User: The target is a DUF4440 domain-containing protein from Adineta steineri, possibly a single domain of it.

Target sequence: MTSSLSSSELCAALPSTYETDKALLRSHPKPMEMTDDQAKAIVEAGNRIYLRQQYSRKFDEQFDECFTEDFRIYPETQEEPWIGRKKMREVAQSEYGDGTHYMTSIKVLEVHRAGDYLMEWSSYEENDSSRGYFAVLWRFDNGQWRRMRDICN

Starting minibinder: MSALSGRDRDEEDEAPEDREVPKEFVRKVMDHFEEQFEEARERYSSSDDPDAEETLREREEAWQRRTKVLDRILEEVMEDE

Backbone model:
Amino acid sequence: MTSSLSSSELCAALPSTYETDKALLRSHPKPMEMTDDQAKAIVEAGNRIYLRQQYSRKFDEQFDECFTEDFRIYPETQEEPWIGRKKMREVAQSEYGDGTHYMTSIKVLEVHRAGDYLMEWSSYEENDSSRGYFAVLWRFDNGQWRRMRDICN
Amino acid sequence: MSALSGRDRDEEDEAPEDREVPKEFVRKVMDHFEEQFEEARERYSSSDDPDAEETLREREEAWQRRTKVLDRILEEVMEDE
């Protein structure tokens, strides 16, 4: 058994401030005024919120807000994507709901902005020390940055 | 491991359209996966790990599956190619 941490213990290990992270997700400076550091900070804020939702193990309307309504994720284990917020709740519940499997860290390696999109390349580590990478396309959608496409490896 | 988005064209009934995906994103992801495989090849080709050959074969198969999916997505979003 690689972990026995409760939801509360996992959430307490996350760096700080939900309100500050939410404010970053709502920021939408003009493309020429967004620095690489600002783009990365937005994605890092979104990743902290996502980890908080994962650690809560309650995949409800707050979890939905991490994604656009037409979100797709392309899992490495099958050819078809999982599509939409409802499917994401089901997948998250199945994968993370019993607390024995979770990501311990996400490291943002690159972020690039193109208009109303951010393009993320990141690595992650899980509680069994396994590692992987993912690419996420973000879109500014109804007042905040949300994940639109996720391709994991 | 890998997945293929349903094609986004006007005639795909059920899947959201992949043509909203920027071409730059798809190309960048493709380059990253290729780079990961090239790094694995360099690492395991000179390794004396007894499992290196099998590990490299598994990584090549995974990369081929991901490349196939990304090639299909890229073809669907690359109208002018």

Expert: Every structure and outcome here is computed by a prediction model, with no binding measurements behind it.

User: Binder Phe33, in helix 3, rests against target Trp121, Ile151 and Asn153. Does p.Phe33Met gain or lose affinity compared with the starting design?

Expert: It gains predicted affinity and becomes the current lead. Met33 keeps the same partners while the binder repositions, bringing its Lys28 against target Met119 and its Val69 against target Glu79. A flexible hydrophobic chain may fit here more easily than a rigid ring.

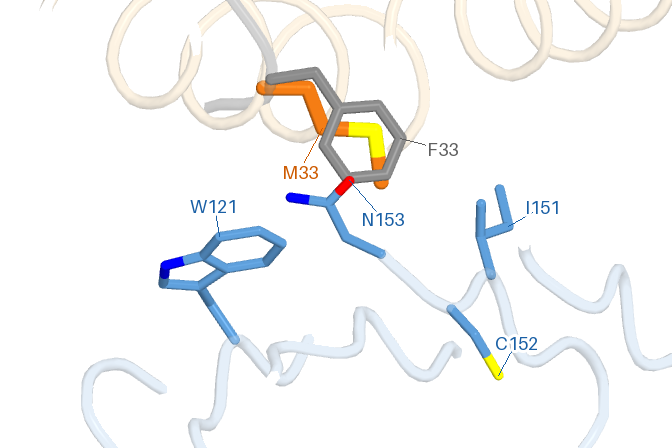
Mutation p.Phe33Met beside target Trp121, Ile151 and Asn153, with the old side chain gray, the new one orange and target residues blue. Throughout, dashed lines are the polar contacts of just the one model drawn; the text counts only contacts that most of the models share.

User: Binder Glu61, in helix 4, has no lasting contact with the target. Is p.Glu61Arg affinity-enhancing, affinity-reducing or affinity-neutral?

Expert: Affinity-neutral in the prediction, so it is not kept. Arg61 finds no partner either. The binder shifts, its Ala62 meeting target Glu76 and its Gln36 losing a hydrogen bond to target Asn153, with little net effect.

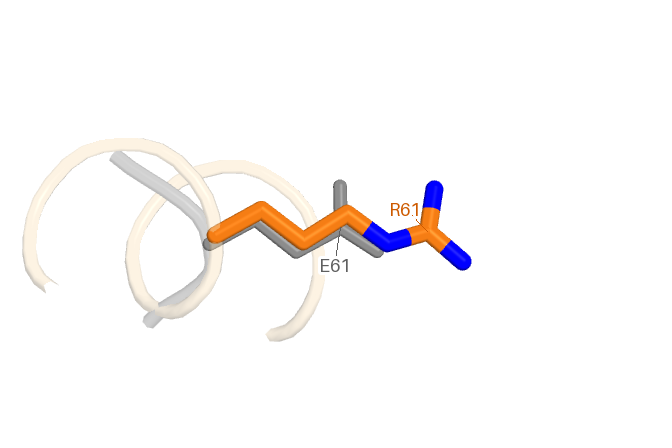
Mutation p.Glu61Arg, with no target residue near enough to draw.

User: Binder His32, in helix 3, hydrogen-bonds to target Glu110 and lies against target Trp121. Is p.His32Ser a good or bad idea for binding?

Expert: A bad idea: predicted binding drops sharply, and the mutant cannot be placed on the target with confidence. That leaves no new contacts to interpret, but serine is probably too short to replace a ring that offers both a hydrogen bond and an aromatic face.

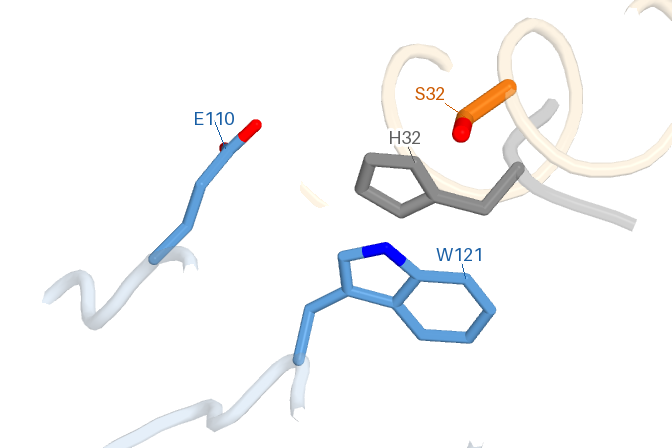
Mutation p.His32Ser with target Glu110 and Trp121.

User: Binder Asp18, in helix 3, forms salt bridges with target Arg72 and Arg149 and a hydrogen bond with target Tyr74. Does p.Asp18Tyr gain or lose affinity?

Expert: It loses predicted affinity and is dropped. Tyr18 instead touches target Tyr117 and hydrogen-bonds to target Arg139. Binder Phe25 reaches target Ile151, while binder Met33 leaves target Trp121. The bulky ring may unsettle the fit, and the lost salt bridges may also matter in this pose.

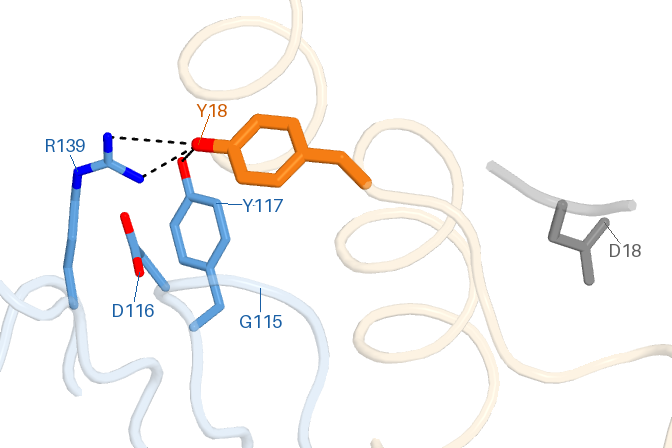
Mutation p.Asp18Tyr near target Tyr117 and Arg139, with the old binder overlaid on the new pose.

User: Glu81, in the loop at the binder's C-terminus, holds no consistent target contact. How would you categorise p.Glu81Leu?

Expert: Affinity-enhancing, as modelled, and this mutant becomes the current lead. Leu81 settles against target Ala114 and Tyr117, plausibly covering nonpolar surface that suits a glutamate poorly. The binder also moves: its Pro22 meets target Ala114 and Met119, and its Phe25 trades target Ala135 and Val136 for Glu120.

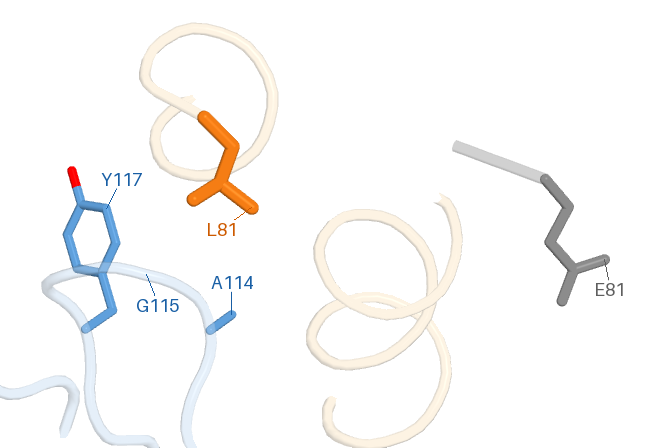
Mutation p.Glu81Leu near target Ala114 and Tyr117, with the old binder overlaid on the new pose.

User: Binder Gly6, in helix 1, does not engage the target. Good idea or bad idea: p.Gly6Glu?

Expert: Neither, really. Predicted binding holds steady, and the current lead stays. Glu6 also lacks a partner, which probably explains the indifference. A new contact between binder Val21 and target His112 brings no clear benefit.

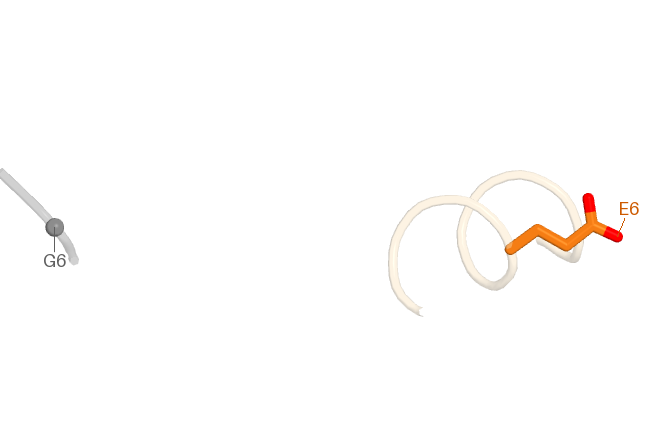
Mutation p.Gly6Glu, with the old binder overlaid on the new pose and no target residue in range.

User: Binder Asp80, in helix 4, touches and hydrogen-bonds to target Tyr117 and forms a salt bridge with target Arg139. Does p.Asp80Glu gain or lose affinity?

Expert: It loses affinity in the prediction, so Asp80 stays. Glu80 retains the salt bridge and still touches the tyrosine, but the hydrogen bond disappears. The extra methylene probably carries the carboxylate out of position, so matching the charge is not enough.

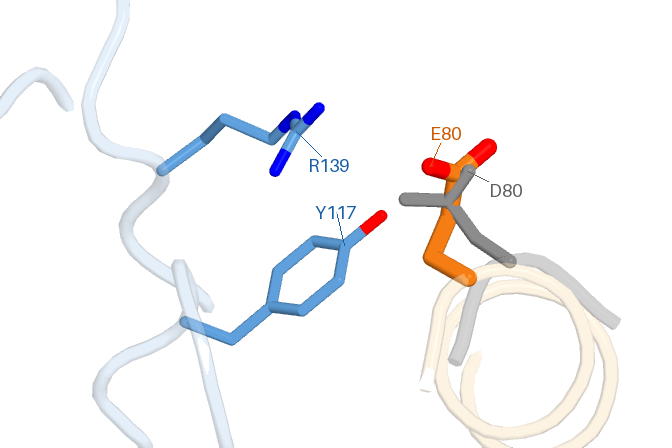
Mutation p.Asp80Glu with target Tyr117 and Arg139.

User: In the current lead, binder Met33 lies against target Asn153. Which category fits p.Met33Arg?

Expert: Strongly affinity-reducing, by prediction, so Met33 stays. Arg33 still touches target Asn153, hydrogen-bonds to it and forms a salt bridge with target Glu76. However, binder Gln36 loses its own hydrogen bond to that asparagine, and binder Arg65 leaves target Gln78. Placing a charge near target Trp121 and Ile151 may cost more than the new polar contacts repay.

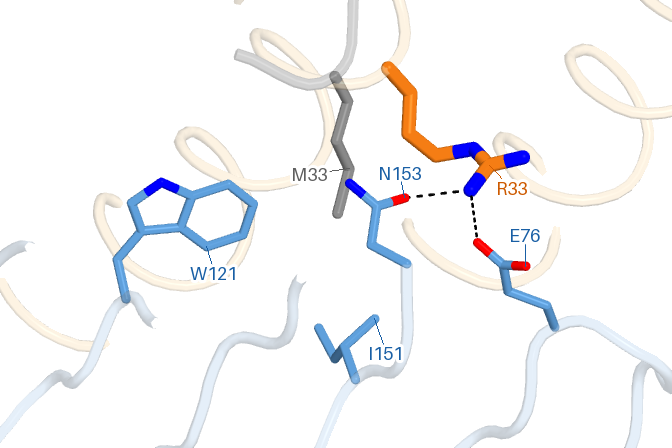
Mutation p.Met33Arg among target Glu76, Trp121, Ile151 and Asn153.

User: Binder Lys68, in helix 4, forms a salt bridge with target Glu79. Is p.Lys68His good or bad for binding?

Expert: Neither: modelled binding is about the same, and Lys68 stays. His68 gives up the salt bridge and makes no regular contact in its place. That charge pair probably contributes little, as is common when water can compete for both partners.

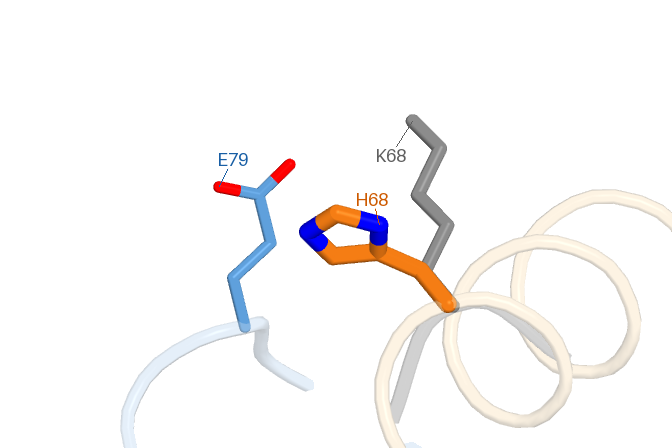
Mutation p.Lys68His with target Glu79.

User: Binder Arg65, in helix 4, hydrogen-bonds to the backbone of target Glu76 and runs along target Thr77, Gln78 and Glu79. Does p.Arg65Glu gain or lose affinity?

Expert: It is predicted to lose affinity and is set aside. Glu65 touches only target Glu79, and binder Gln36 loses its hydrogen bond to target Asn153. Glutamate cannot replace arginine as a hydrogen-bond donor, and this acidic target loop probably disfavors another negative charge.

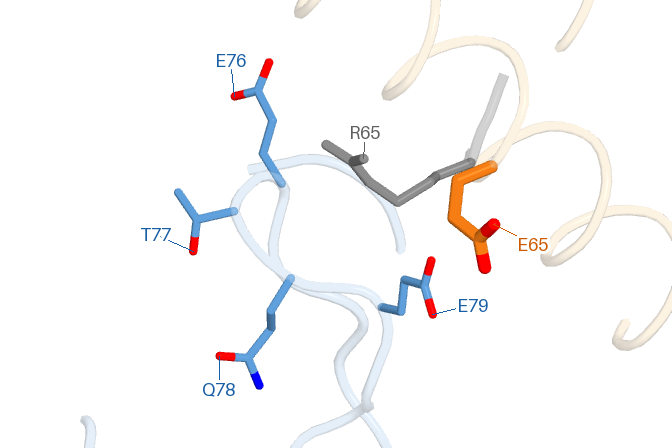
Mutation p.Arg65Glu along target Glu76, Thr77, Gln78 and Glu79.

User: Next door, binder Arg66 touches target Glu76 and Ile151, forms a salt bridge with that glutamate, and hydrogen-bonds to target Asn153 and the backbone of target Cys152. How would you categorise p.Arg66His?

Expert: Affinity-enhancing in the prediction, making this the current lead. His66 stays against target Glu76 and Ile151 but hydrogen-bonds to the backbone of target Tyr74 and Pro75. The salt bridge goes, as does binder Arg65's contact with target Gln78. The compact ring may fit better and give up less freedom on binding than a long arginine.

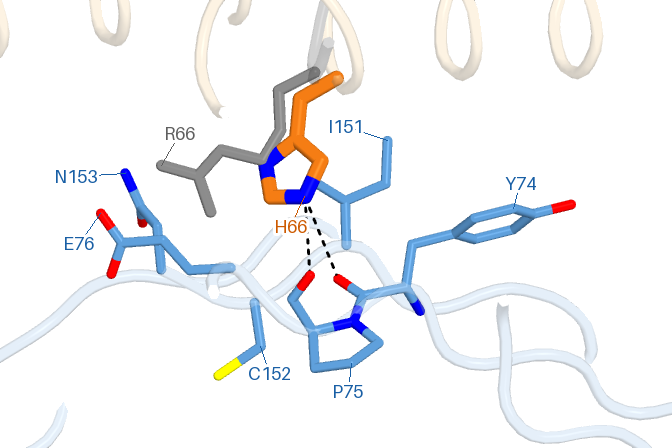
Mutation p.Arg66His among target Tyr74, Pro75, Glu76, Ile151, Cys152 and Asn153.

User: In the current lead, binder Asp18 only grazes target Ala114 and Gly115. Good idea or bad idea: p.Asp18Ala?

Expert: Neither; predicted binding barely changes, and the mutation is not kept. Ala18 just brushes target Ala114. The salt bridges Asp18 made in the earlier pose are already absent, so there seems little to lose by trimming it.

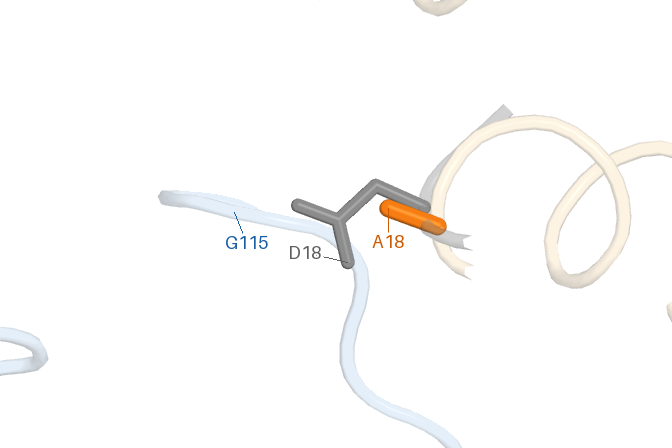
Mutation p.Asp18Ala near target Gly115.

User: From the same lightly touching Asp18, does p.Asp18Asn gain or lose affinity?

Expert: Neither; predicted affinity is conserved, and Asp18 stays. Asn18 likewise skims target Ala114. Together with alanine, this suggests the charge is dispensable in this pose. Tyrosine's setback may reflect its bulk or the earlier lead's different contacts.

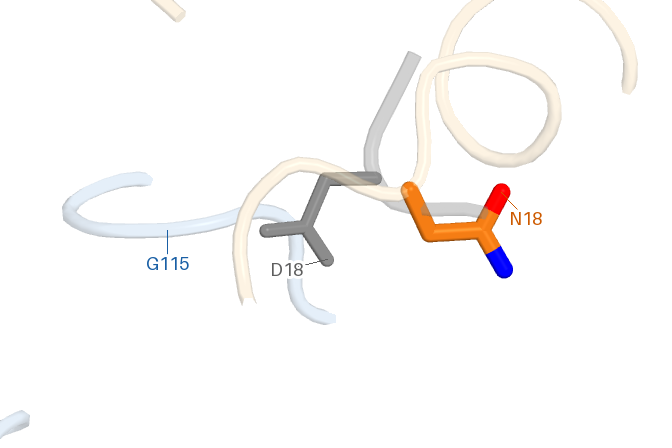
Mutation p.Asp18Asn near target Gly115.

User: Binder Phe25, in helix 3, lies across target Met119, Glu120 and Trp121. Which category fits p.Phe25Arg?

Expert: Affinity-reducing, and the predicted loss is large, so Phe25 stays. Arg25 turns to target His112 and forms a salt bridge with target Asp36. Neighboring contacts rearrange: binder Pro22 leaves target Met119, binder Val29 moves from target Ala135 to Met119, and binder Lys28 loses its salt bridge with target Glu110. The phenyl ring likely anchors the helix on a hydrophobic patch that a charged group avoids.

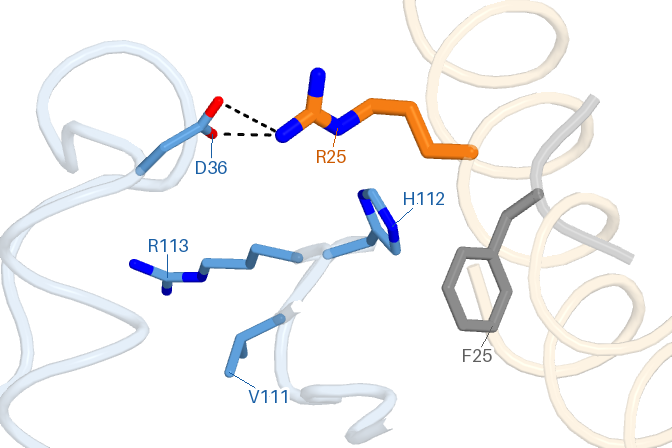
Mutation p.Phe25Arg near target Asp36 and His112, with the old binder overlaid on the new pose.

User: Binder Trp63, in helix 4, makes no persistent target contact. Is p.Trp63Lys good or bad for binding?

Expert: Neither, really. Expected binding holds steady, and the current lead stays. Lys63 also stays clear of the target, probably why so large a change matters so little. Binder His66 loses its hydrogen bond to the backbone of target Pro75 without evident cost.

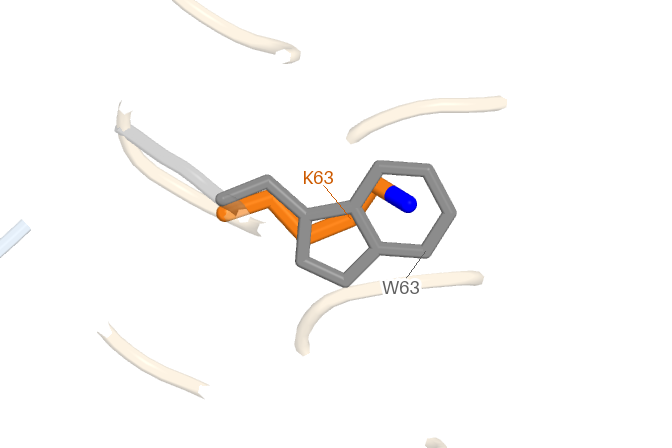
Mutation p.Trp63Lys, with no target residue close enough to show.

User: Binder Ile73, in helix 4, sits against target Arg149 and Ile151. Does p.Ile73Thr gain or lose affinity?

Expert: Neither; computed affinity is about the same, so Ile73 stays. Thr73 touches target Leu137 instead, and binder His66 comes against target Tyr74. These contacts may compensate for those given up by the smaller, more polar side chain.

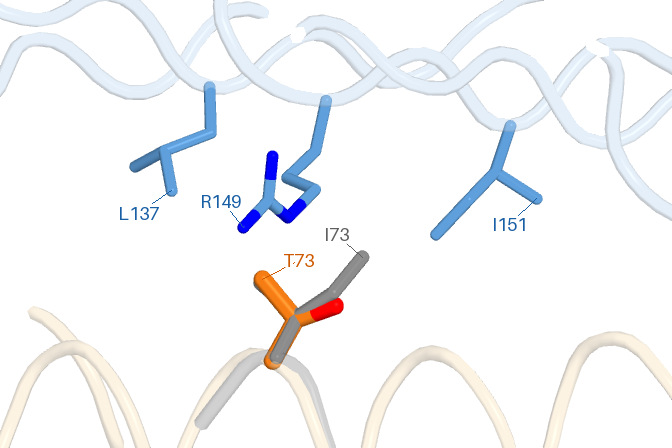
Mutation p.Ile73Thr with target Leu137, Arg149 and Ile151.

User: Binder Glu61 still has no regular target partner. How would you categorise p.Glu61Arg on the current lead?

Expert: Affinity-neutral again in the prediction, and not kept. Arg61 remains unengaged, so the charge here appears unimportant in either background.

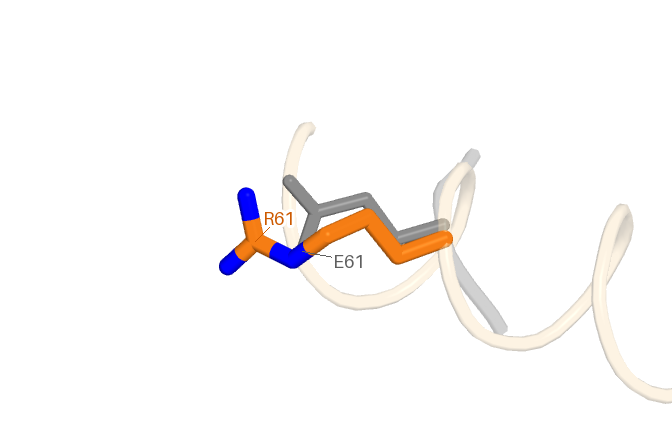
Mutation p.Glu61Arg on the current lead, with no target residue within drawing range.

User: Which design is best overall, and what does this target want from a binder?

Expert: The best carries p.Phe33Met, p.Arg66His and p.Glu81Leu. It is predicted to bind far better than the starting design, with a confidently modelled interface.

Final sequence: MSALSGRDRDEEDEAPEDREVPKEFVRKVMDHMEEQFEEARERYSSSDDPDAEETLREREEAWQRHTKVLDRILEEVMEDL

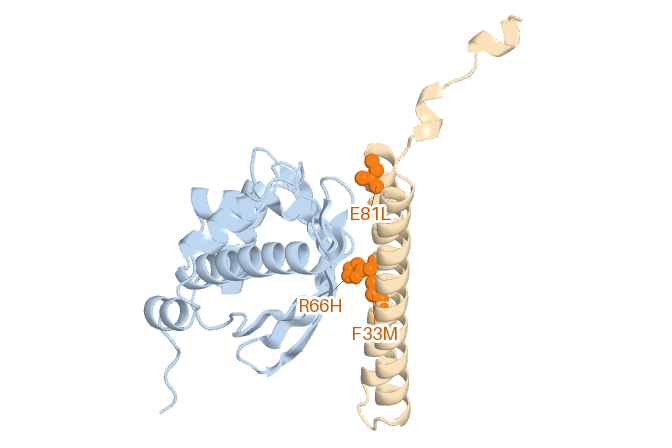
The final complex, with the target pale blue, the binder pale orange and side chains that differ from the start as orange spheres.

The predictions favor binder helices 3 and 4 laid against the target's strands. In helix 3, they favor aromatic Phe25 on target Met119 and Trp121, His32 against that tryptophan, and flexible, uncharged methionine at 33, although Met33 is not among the final model's main contacts. Binder Pro22 and Val29 add nonpolar contact, while Lys28 pairs with target Glu110 and Gln36 with target Asn153; these four positions are untested.

In helix 4, they favor Arg65 along the acidic target loop from Glu76 to Glu79, and compact His66 bonding to the nearby target backbone. Binder Val69, Leu70 and Ile73 cover target Ile151, though threonine is tolerated at 73. At the binder's end, short, acidic Asp80 suits target Tyr117 and Arg139, and hydrophobic Leu81 suits target Ala114 and Tyr117.

The predictions disfavor arginine at binder positions 25 and 33, serine at 32, glutamate at 65 or 80 and, in the earlier pose, tyrosine at 18. The mutations at 6, 61, 63 and 68 change little. Overall, they favor nonpolar cover and well-placed hydrogen bonds over salt bridges gained at the expense of fit.